# Designing a nanobody against a DUF1893 domain-containing protein

The target is a DUF1893 domain-containing protein from unclassified bacteria: MKEWQEKIDDLQQAGLTLQVEKAGRVIFASAEPMLKPLLLCLQRRRSDMAGATVIDKIVGRAAAYLCVEGKVAEVITPLASHGAQEVLQQAGIPLQAQRVVAQIMNRDNTGPCPMEQLAGQARSAEEFYQALSARIAVKQAQE

The starting nanobody, numbered sequentially along its chain, is: QVQLQESGGGLVQAGGSLRLSCAASGNTFSINLIGWYRQAPGKEREFVAAISREGGTLYADSVKGRFTISRDNAKNTVYLQMNSLKPEDTAVYYCASDPEEYWGQGTQVTVSS

Predicted complex (target, then binder):
């Protein structure tokens, strides 16, 4: 088994959605769904995230943009989208994926995930990060 | 809101054992992962181990085979059994909720040679 496939197996066995590693050490881990863990890692651990390996359960264009913004060295996932491939290739970030699909679908498999729609409107990782941050700030103010 | 309280730290000789506890209270239903971290003086905080709600575990390479993380759902408590302790394990140990949203106050572990 290739080393990156072992990391996917470890993620799944531990029940995690995100594991971020740097220099052979885990710097961030989460079992929370969606983009929240990766966003918090970027917001709180930005310097540690630079040059790190991200192992994430699902990497669409949105997650890829956050990885680009975090300047990660490598992305490993069991499932990636064509949009994630495009974003990471353009940024020069290696991607190891077991499966690649056209797009990441919503829970009911009736259409694209809402975060993938937002990411599709962005022209850069910075633009997406700012749009996502603004959306989260509005939601928090309404609570 | 979640509150975490560590206990079980202390002074132990190298080769010895300690068991740390992390008691969770408040809205514990929302916690999918509890992790242990440690920080030695003058060093960055580092990950030690984590356990998911379903019982899946993750360990830092430096503690694999020596430390065991477990949970008691009836008591809302996560344990870290630390065996074969080394002076390098000396640190303040913290537990944290996923994703690092709530932290305990920390418990000191000192391993003397």
């Amino acid at each position: 088994m290739k080393e990156w496939q072992e990391k996917i197996d470890d993620l799944q066995q531990a029940g995690l959605t995100l594991q971020v590693e740097k220099a052979g050490r885990v710097i961030f881990a989460s079992a929370e769904p969606m983009l929240k863990p990766l966003l918090l890692c970027l917001q709180r651990r930005r310097s540690d995230m630079a040059g790190a390996t991200v192992i994430d359960k699902i990497v669409g264009r949105a997650a890829a943009y956050l990885c680009v913004e975090g300047k990660v060295a490598e992305v490993i996932t069991p499932l990636a989208s064509h949009g994630a491939q495009e974003v990471l290739q353009q940024a020069g970030i290696p991607l190891q994926a077991q499966r690649v699909v056209a797009q990441i679908m919503n829970r009911d498999n009736t259409g694209p995930c809402p975060m993938e729609q937002l990411a599709g409107q962005a022209r850069s990782a910075e633009e997406f990060y700012q749009a996502l941050s603004a959306r989260i700030a509005v939601k928090q103010a309404q609570e | 809101q979640v509150q975490l309280q560590e206990s079980g730290g202390g002074l132990v000789q190298a080769g010895g054992s300690l068991r740390l506890s992390c008691a969770a209270s408040g809205n514990t239903f929302s916690i999918n992962l509890i992790g242990w971290y440690r920080q030695a003086p003058g060093k960055e905080r580092e990950f030690v181990a984590a356990i998911s709600r379903e019982g899946g575990t993750l360990y830092a390479d430096s503690v694999k085979g020596r430390f065991t993380i477990s949970r008691d759902n009836a008591k809302n408590t996560v344990y870290l059994q630390m065996n074969s302790l080394k002076p390098e394990d000396t640190a303040v140990y913290y537990c944290a909720s996923d994703p690092e949203e709530y932290w305990g106050q920390g418990t000191q572990v000192t391993v003397s040679s």

All structures and effects on binding are a computational model's presumably reasonable guesses, not measurements.

1. The first variant makes two changes in the binder's CDR1 loop, Phe29Ser and Asn32Tyr. Phe29 has no steady contact with the target, while Asn32 rests against target Ala31 and hydrogen-bonds to target Glu32. If both are introduced, the predicted verdict for binding is improvement. Ser29 also finds no lasting partner, but Tyr32 lies across the target's Ala31, Glu32 and Pro33. Broader coverage of this loop is a plausible reason, though neither change is tested alone. This variant becomes the parent sequence.

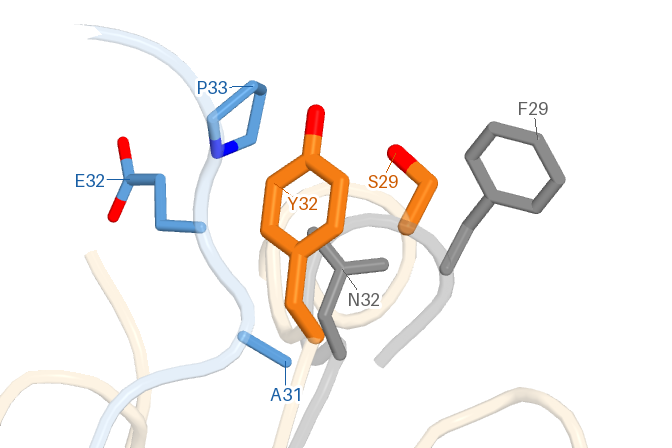
Asn32Tyr and Phe29Ser, with old side chains in gray, new ones in orange, and target Ala31, Glu32 and Pro33 in blue. In every panel, a dashed line is a polar contact in that particular model; the text follows the consensus of the predictions, so the two can differ.

2. Tyr32Phe removes the hydroxyl from the ring covering that loop, and Gly56Lys adds a long, positive side chain where CDR2 grazes target Gln13 and Ala14. Once both are introduced, the nanobody becomes a far weaker predicted binder. It has no reliable modelled placement, so contacts cannot explain the loss, though lysine may fit poorly where glycine sat. The parent sequence stays.

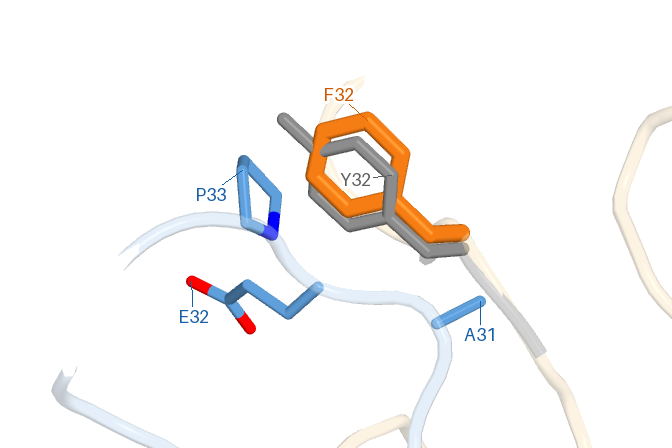
Tyr32Phe beside target Ala31, Glu32 and Pro33.

3. Pro99Gly removes a CDR3 ring that sits against target Phe28, Pro37 and Leu40. For this variant, the predicted affinity improves. Gly99 gives up that packing but makes a backbone hydrogen bond to target Arg44. The binder's Asp98 loses some packing too, along with a close approach to the negative charge of target Glu32. Releasing proline's constraint may let CDR3 settle more comfortably. Gly99 is carried forward.

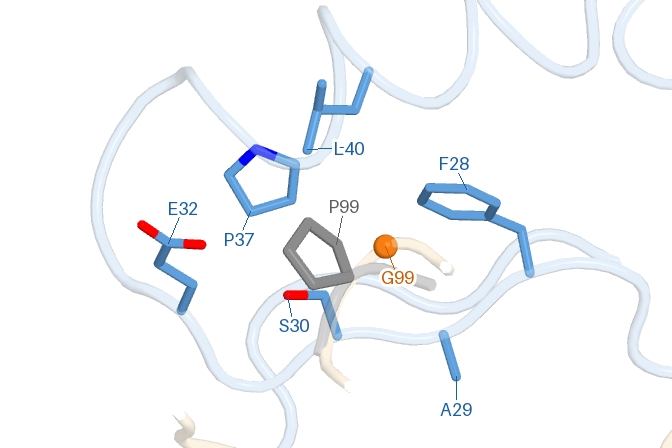
Pro99Gly with target Phe28, Glu32, Pro37 and Leu40.

4. Tyr32Leu replaces the ring on the target's Ala31–Pro33 loop. Alongside it, Asp98Tyr replaces a CDR3 residue that hydrogen-bonds to target Ser30 and to the backbone of target Ala31 and Glu32. This form of the binder is expected to grip the target far less tightly. No dependable pose emerges. Losing aspartate's hydrogen bonds is a reasonable suspicion, but the leucine may contribute. Neither change is kept.

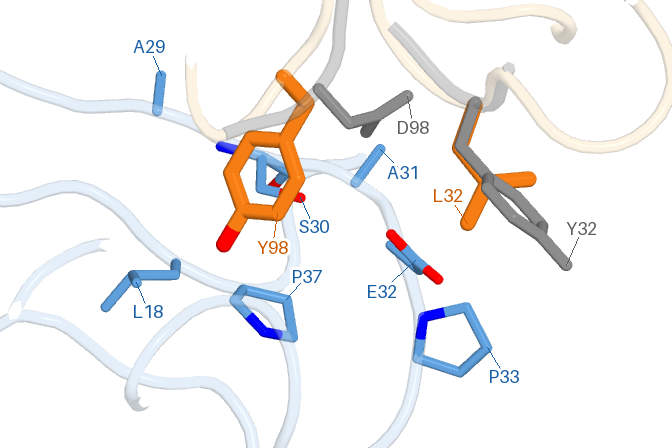
Asp98Tyr and Tyr32Leu laid onto the parent's pose, with target Ser30, Ala31, Glu32 and Pro33.

5. Tyr32Asn returns the ring on the target loop to the original asparagine, while Leu33Phe enlarges a CDR1 residue nestled against target Leu16, Ala29, Ser30 and Ala31. If both are introduced, the computed verdict is severe impairment. Asn32 trades the ring's packing for a hydrogen bond to target Glu32, and Phe33 reaches only target Leu16 and Ala29. The binder's Ser52 also loses its hydrogen bond to target Ala14, suggesting that the poorer fit spreads into CDR2. Both changes are dropped.

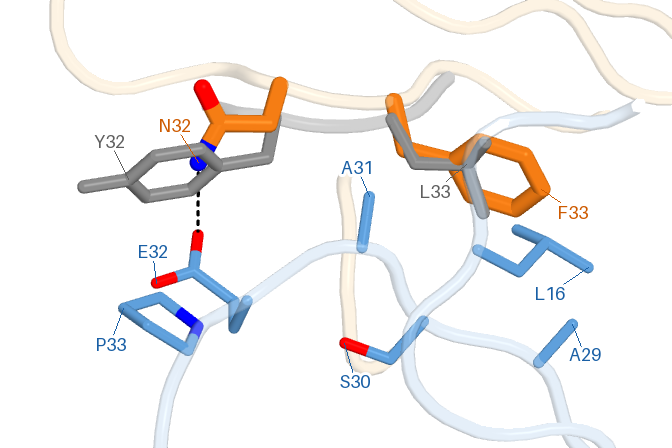
Leu33Phe and Tyr32Asn with target Leu16, Ala29, Ala31 and Glu32.

6. Asp98Asn puts a neutral amide in place of the carboxylate that bonds to target Ser30 and the neighboring backbone. Once it is introduced, the nanobody becomes a much weaker binder in the model, with no trustworthy pose. The two side chains are nearly the same size, which points to chemistry: a charged carboxylate accepts hydrogen bonds through both oxygens, whereas asparagine turns one of those acceptors into a donor. Asp98 stays.

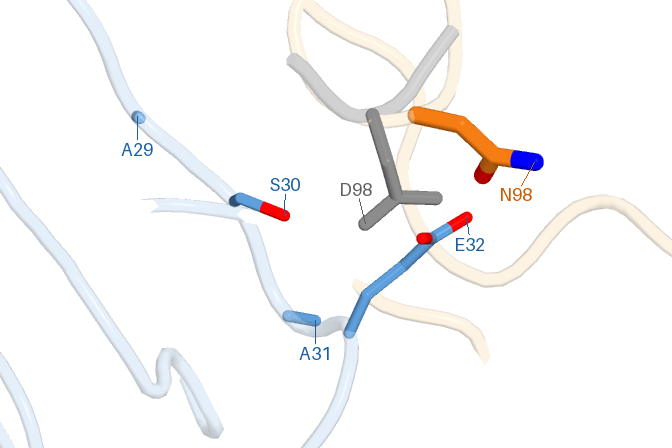
Asp98Asn beside target Ala29, Ser30, Ala31 and Glu32.

7. Asp98Met offers the same hydrogen-bonding partners, target Ser30, Ala31 and Glu32, a flexible, nonpolar side chain. For this variant, the predicted affinity declines sharply. The binder cannot be placed with confidence, but methionine would presumably leave the target's polar groups unsatisfied. The parent sequence is unchanged.

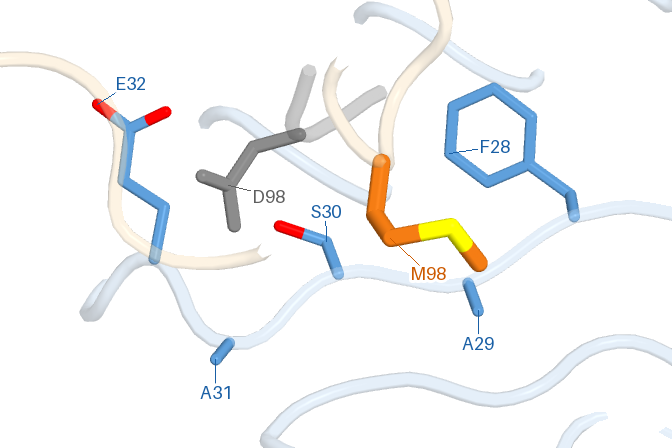
Asp98Met laid onto the parent's pose, with target Phe28 through Glu32.

8. Tyr32Phe trims the hydroxyl from the ring on target Ala31, Glu32 and Pro33, and Gly99Asn adds a side chain where the binder's backbone bonds to target Arg44. This form is predicted to grip the target more tightly. Phe32 keeps the ring's contacts. Asn99 fits against target Phe28, Pro37 and Leu40, as proline did, and also hydrogen-bonds to target Ser30 and Glu32. That combination could explain the gain, although the two changes are not separated. Both enter the parent sequence, and the tolerance of Phe32 here casts suspicion on Gly56Lys in variant 2.

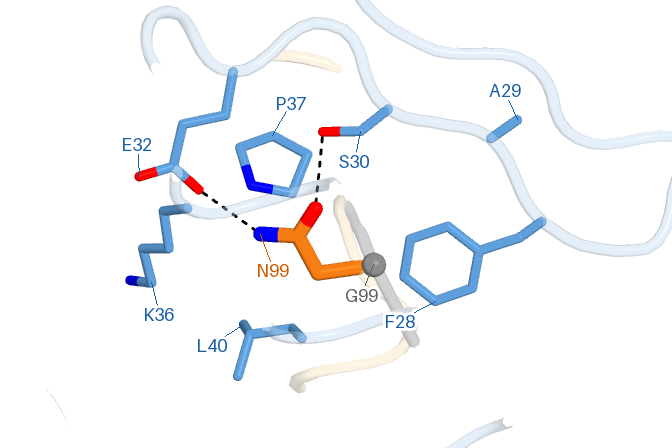
Gly99Asn among target Phe28, Ser30, Glu32, Pro37 and Leu40.

9. Asn99Phe puts an aromatic ring in place of the amide that touches target Phe28, Pro37 and Leu40 and bonds to target Ser30 and Glu32. If it is introduced, the predicted verdict is a large impairment. Phe99 contacts target Ser30, Lys36, Pro37 and Leu40, but the hydrogen bonds vanish, and both it and the binder's Glu100 lose touch with target Phe28. The site seems too tight or too polar for the ring. Asn99 remains.

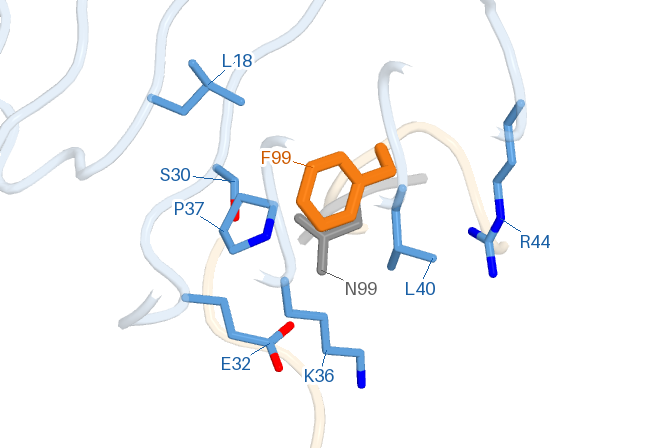
Asn99Phe with target Ser30, Lys36, Pro37 and Leu40.

10. Glu101Asp shortens a CDR3 acid that forms a salt bridge with target Lys36 while lying near the like-charged target Glu32. Once it is introduced, the nanobody is expected to bind about as tightly as before. Asp101 pairs with target Arg44 instead and remains near target Glu32, so one salt bridge apparently substitutes for another. The parent sequence keeps Glu101.

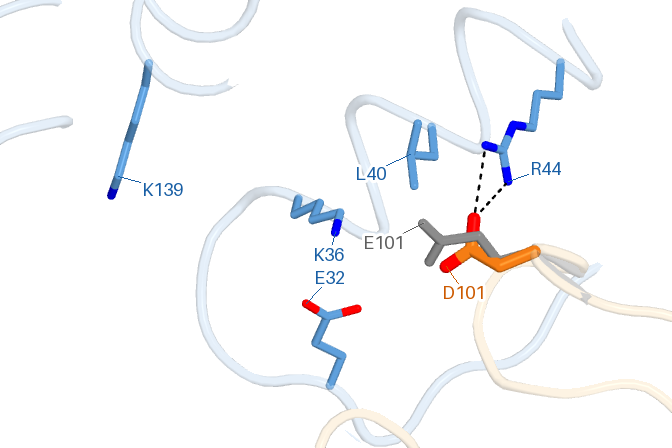
Glu101Asp with target Glu32, Lys36 and Arg44.

11. Phe32Pro exchanges the aromatic ring on target Ala31, Glu32 and Pro33 for a small ring tied to the backbone. For this variant, the computed affinity declines steeply. Pro32 still meets target Ala31 and Glu32 but misses Pro33, and the binder's Ser52 slips off target Gly15. Shorter reach and a constrained CDR1 backbone are both plausible causes. Phe32 is retained.

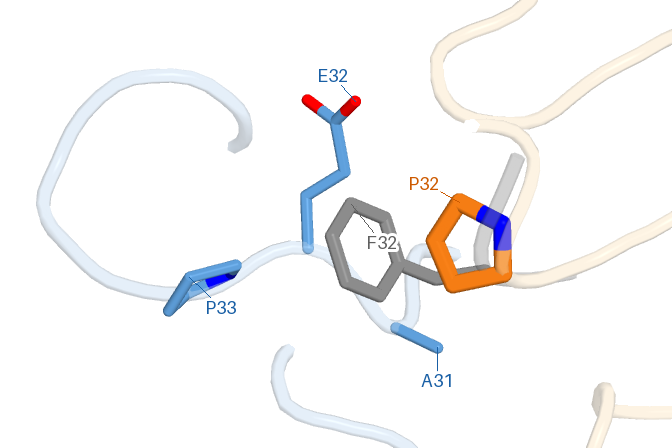
Phe32Pro beside target Ala31, Glu32 and Pro33.

12. Gly56Met and Thr57Val place nonpolar side chains at two CDR2 positions that only brush target Gln13 and Ala14. This form is predicted to grip the target far less tightly, and it yields no reliable structure to inspect. As in variant 2, replacing Gly56 accompanies a large loss, hinting that this turn needs glycine's small size or flexibility. Neither variant isolates that change, however. The parent sequence stands.

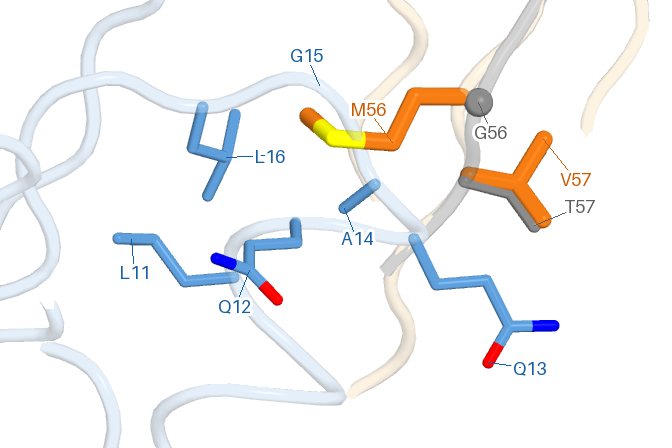
Gly56Met and Thr57Val laid onto the parent's pose, near target Gln13, Ala14 and Gly15.

13. Ser52Ala removes the hydroxyl from a CDR2 residue that hydrogen-bonds to the backbone of target Ala14 and leans on target Gly15. If it is introduced, the modelled verdict is impairment. Ala52 merely skims target Ala14, Gly15 and Ala31, and the binder's Leu33 and Asp98 each lose some packing. The hydroxyl probably helps hold CDR2 against the end of the target helix. Ser52 stays.

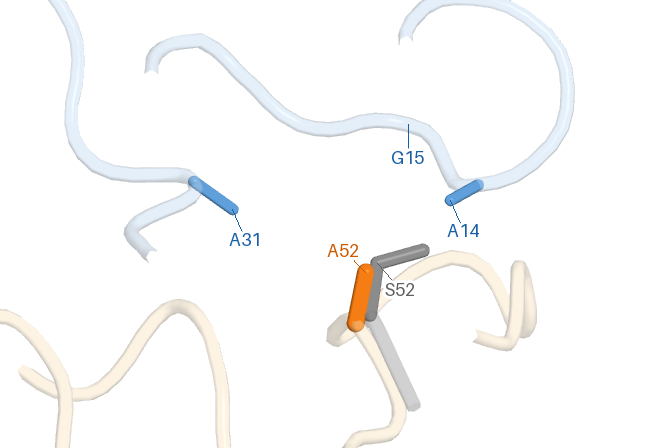
Ser52Ala with target Ala14, Gly15 and Ala31.

14. Leu58Phe enlarges a CDR2 side chain resting on Gln19, in a strand of the target. Once it is introduced, the nanobody becomes a far weaker predicted binder. Its position is too uncertain for contacts to supply a reason, but a rigid, flat ring may not fit where the branched leucine does. The change is discarded.

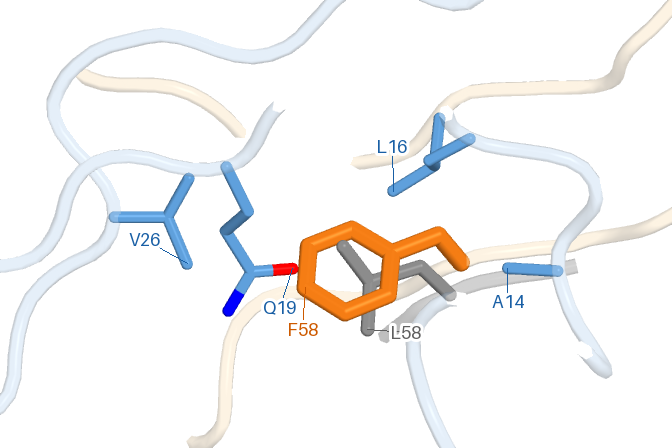
Leu58Phe near target Ala14, Leu16, Gln19 and Val26.

15. Asp98His and Asn99Arg replace both CDR3 residues that hydrogen-bond to target Ser30 and Glu32, including the one lodged against target Phe28, Pro37 and Leu40. For this variant, the expected affinity declines greatly, and no convincing pose is found. Positive charge might look attractive near target Glu32, but these larger side chains probably cannot reproduce the close hydrogen bonding. Neither is carried forward.

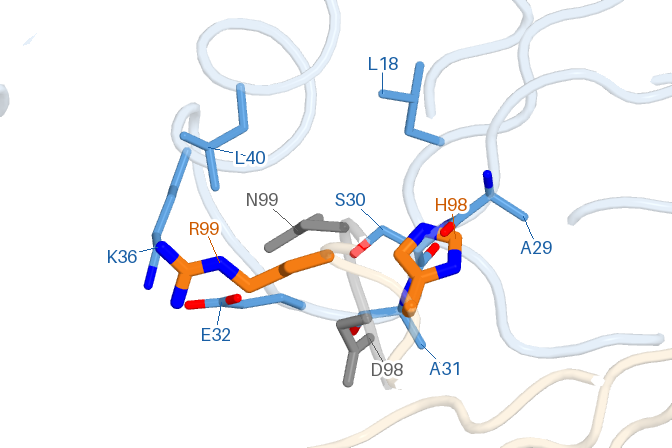
Asn99Arg and Asp98His laid onto the parent's pose, with target Ser30, Glu32, Lys36 and Leu40.

16. Phe32Lys swaps the ring on the target's Ala31–Pro33 loop for a charged chain, and Asn99Thr replaces the amide bonded to target Ser30 and Glu32. This form is modelled to grip the target less tightly. Lys32 covers the same loop residues, with no salt bridge to target Glu32. Thr99 sits against target Phe28, Glu32, Pro37 and Leu40 and makes a backbone hydrogen bond to target Arg44, but asparagine's bonds are gone. Losing either those bonds or the aromatic surface could account for the decline. The parent sequence is kept.

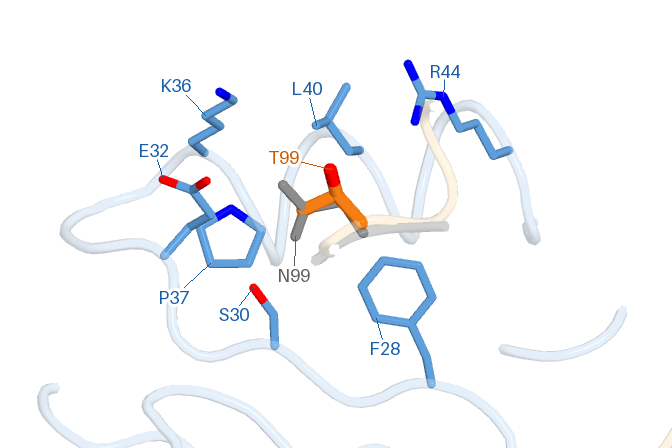
Asn99Thr with target Phe28, Glu32, Pro37, Leu40 and Arg44.

17. Asp98Glu lengthens by one carbon the acid that bonds to target Ser30 and the backbone of target Ala31 and Glu32. If it is introduced, the predicted verdict is impairment. Glu98 touches target Ser30 and Glu32 without those hydrogen bonds, and its charge lies close to that of target Glu32. The loss is milder than with asparagine or methionine, suggesting that the carboxylate helps but also needs aspartate's shorter reach. Asp98 remains.

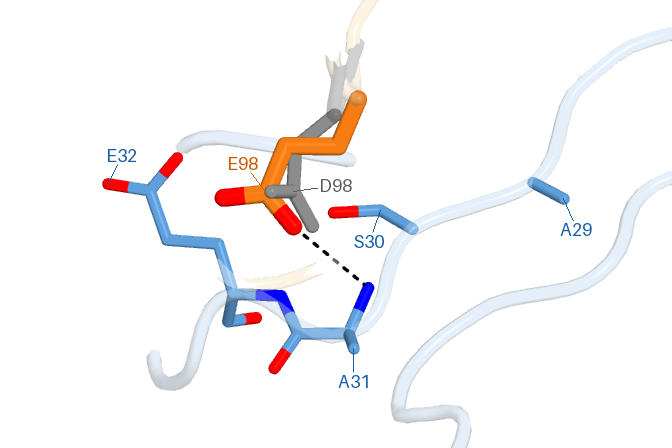
Asp98Glu beside target Ala29, Ser30, Ala31 and Glu32.

The best design overall is variant 8, which differs from the start by Phe29Ser, Asn32Phe and Pro99Asn. It is predicted to bind far better than the starting nanobody, and its interface is modelled with confidence.

Its sequence is: QVQLQESGGGLVQAGGSLRLSCAASGNTSSIFLIGWYRQAPGKEREFVAAISREGGTLYADSVKGRFTISRDNAKNTVYLQMNSLKPEDTAVYYCASDNEEYWGQGTQVTVSS

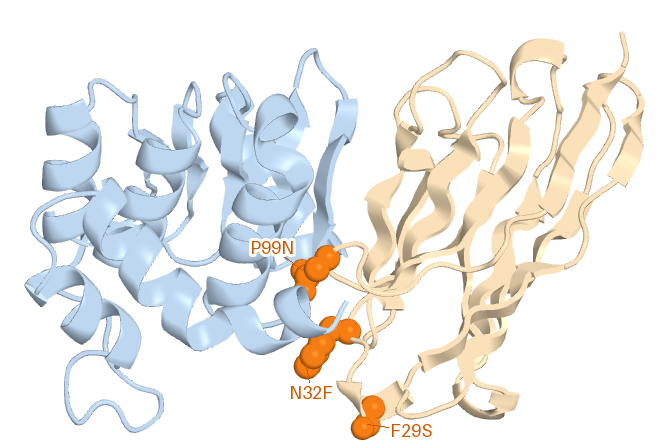
The whole final complex, with the target in pale blue, the binder in pale orange and the side chains that differ from the start as orange spheres.

The predictions favor a binder that meets the target's Ser30–Pro33 stretch with short polar side chains from CDR3 and an aromatic ring from CDR1. At binder position 98 they favor aspartate, since even its closest relatives, asparagine and glutamate, fall short. At position 99 the best design has asparagine, which hydrogen-bonds to that stretch while fitting against target Phe28, Pro37 and Leu40. At position 32, phenylalanine or tyrosine covers the target loop as far as Pro33.

Around this core, the predictions favor keeping the binder's nonpolar Leu33 against target Leu16 and Ala29–Ala31, the Ser52 hydroxyl on the backbone of target Ala14, and Leu58 on target Gln19. Either acid serves at binder position 101. The binder's Phe47 rests on target Val26 and its Glu100 forms a salt bridge with target Arg45, though neither is tested.

The predictions disfavor phenylalanine at binder positions 58 and 99, proline at 32 and 99, and removal of the hydroxyl at 52. Enlarging Leu33 or Gly56 also looks risky, although that evidence comes only from paired changes.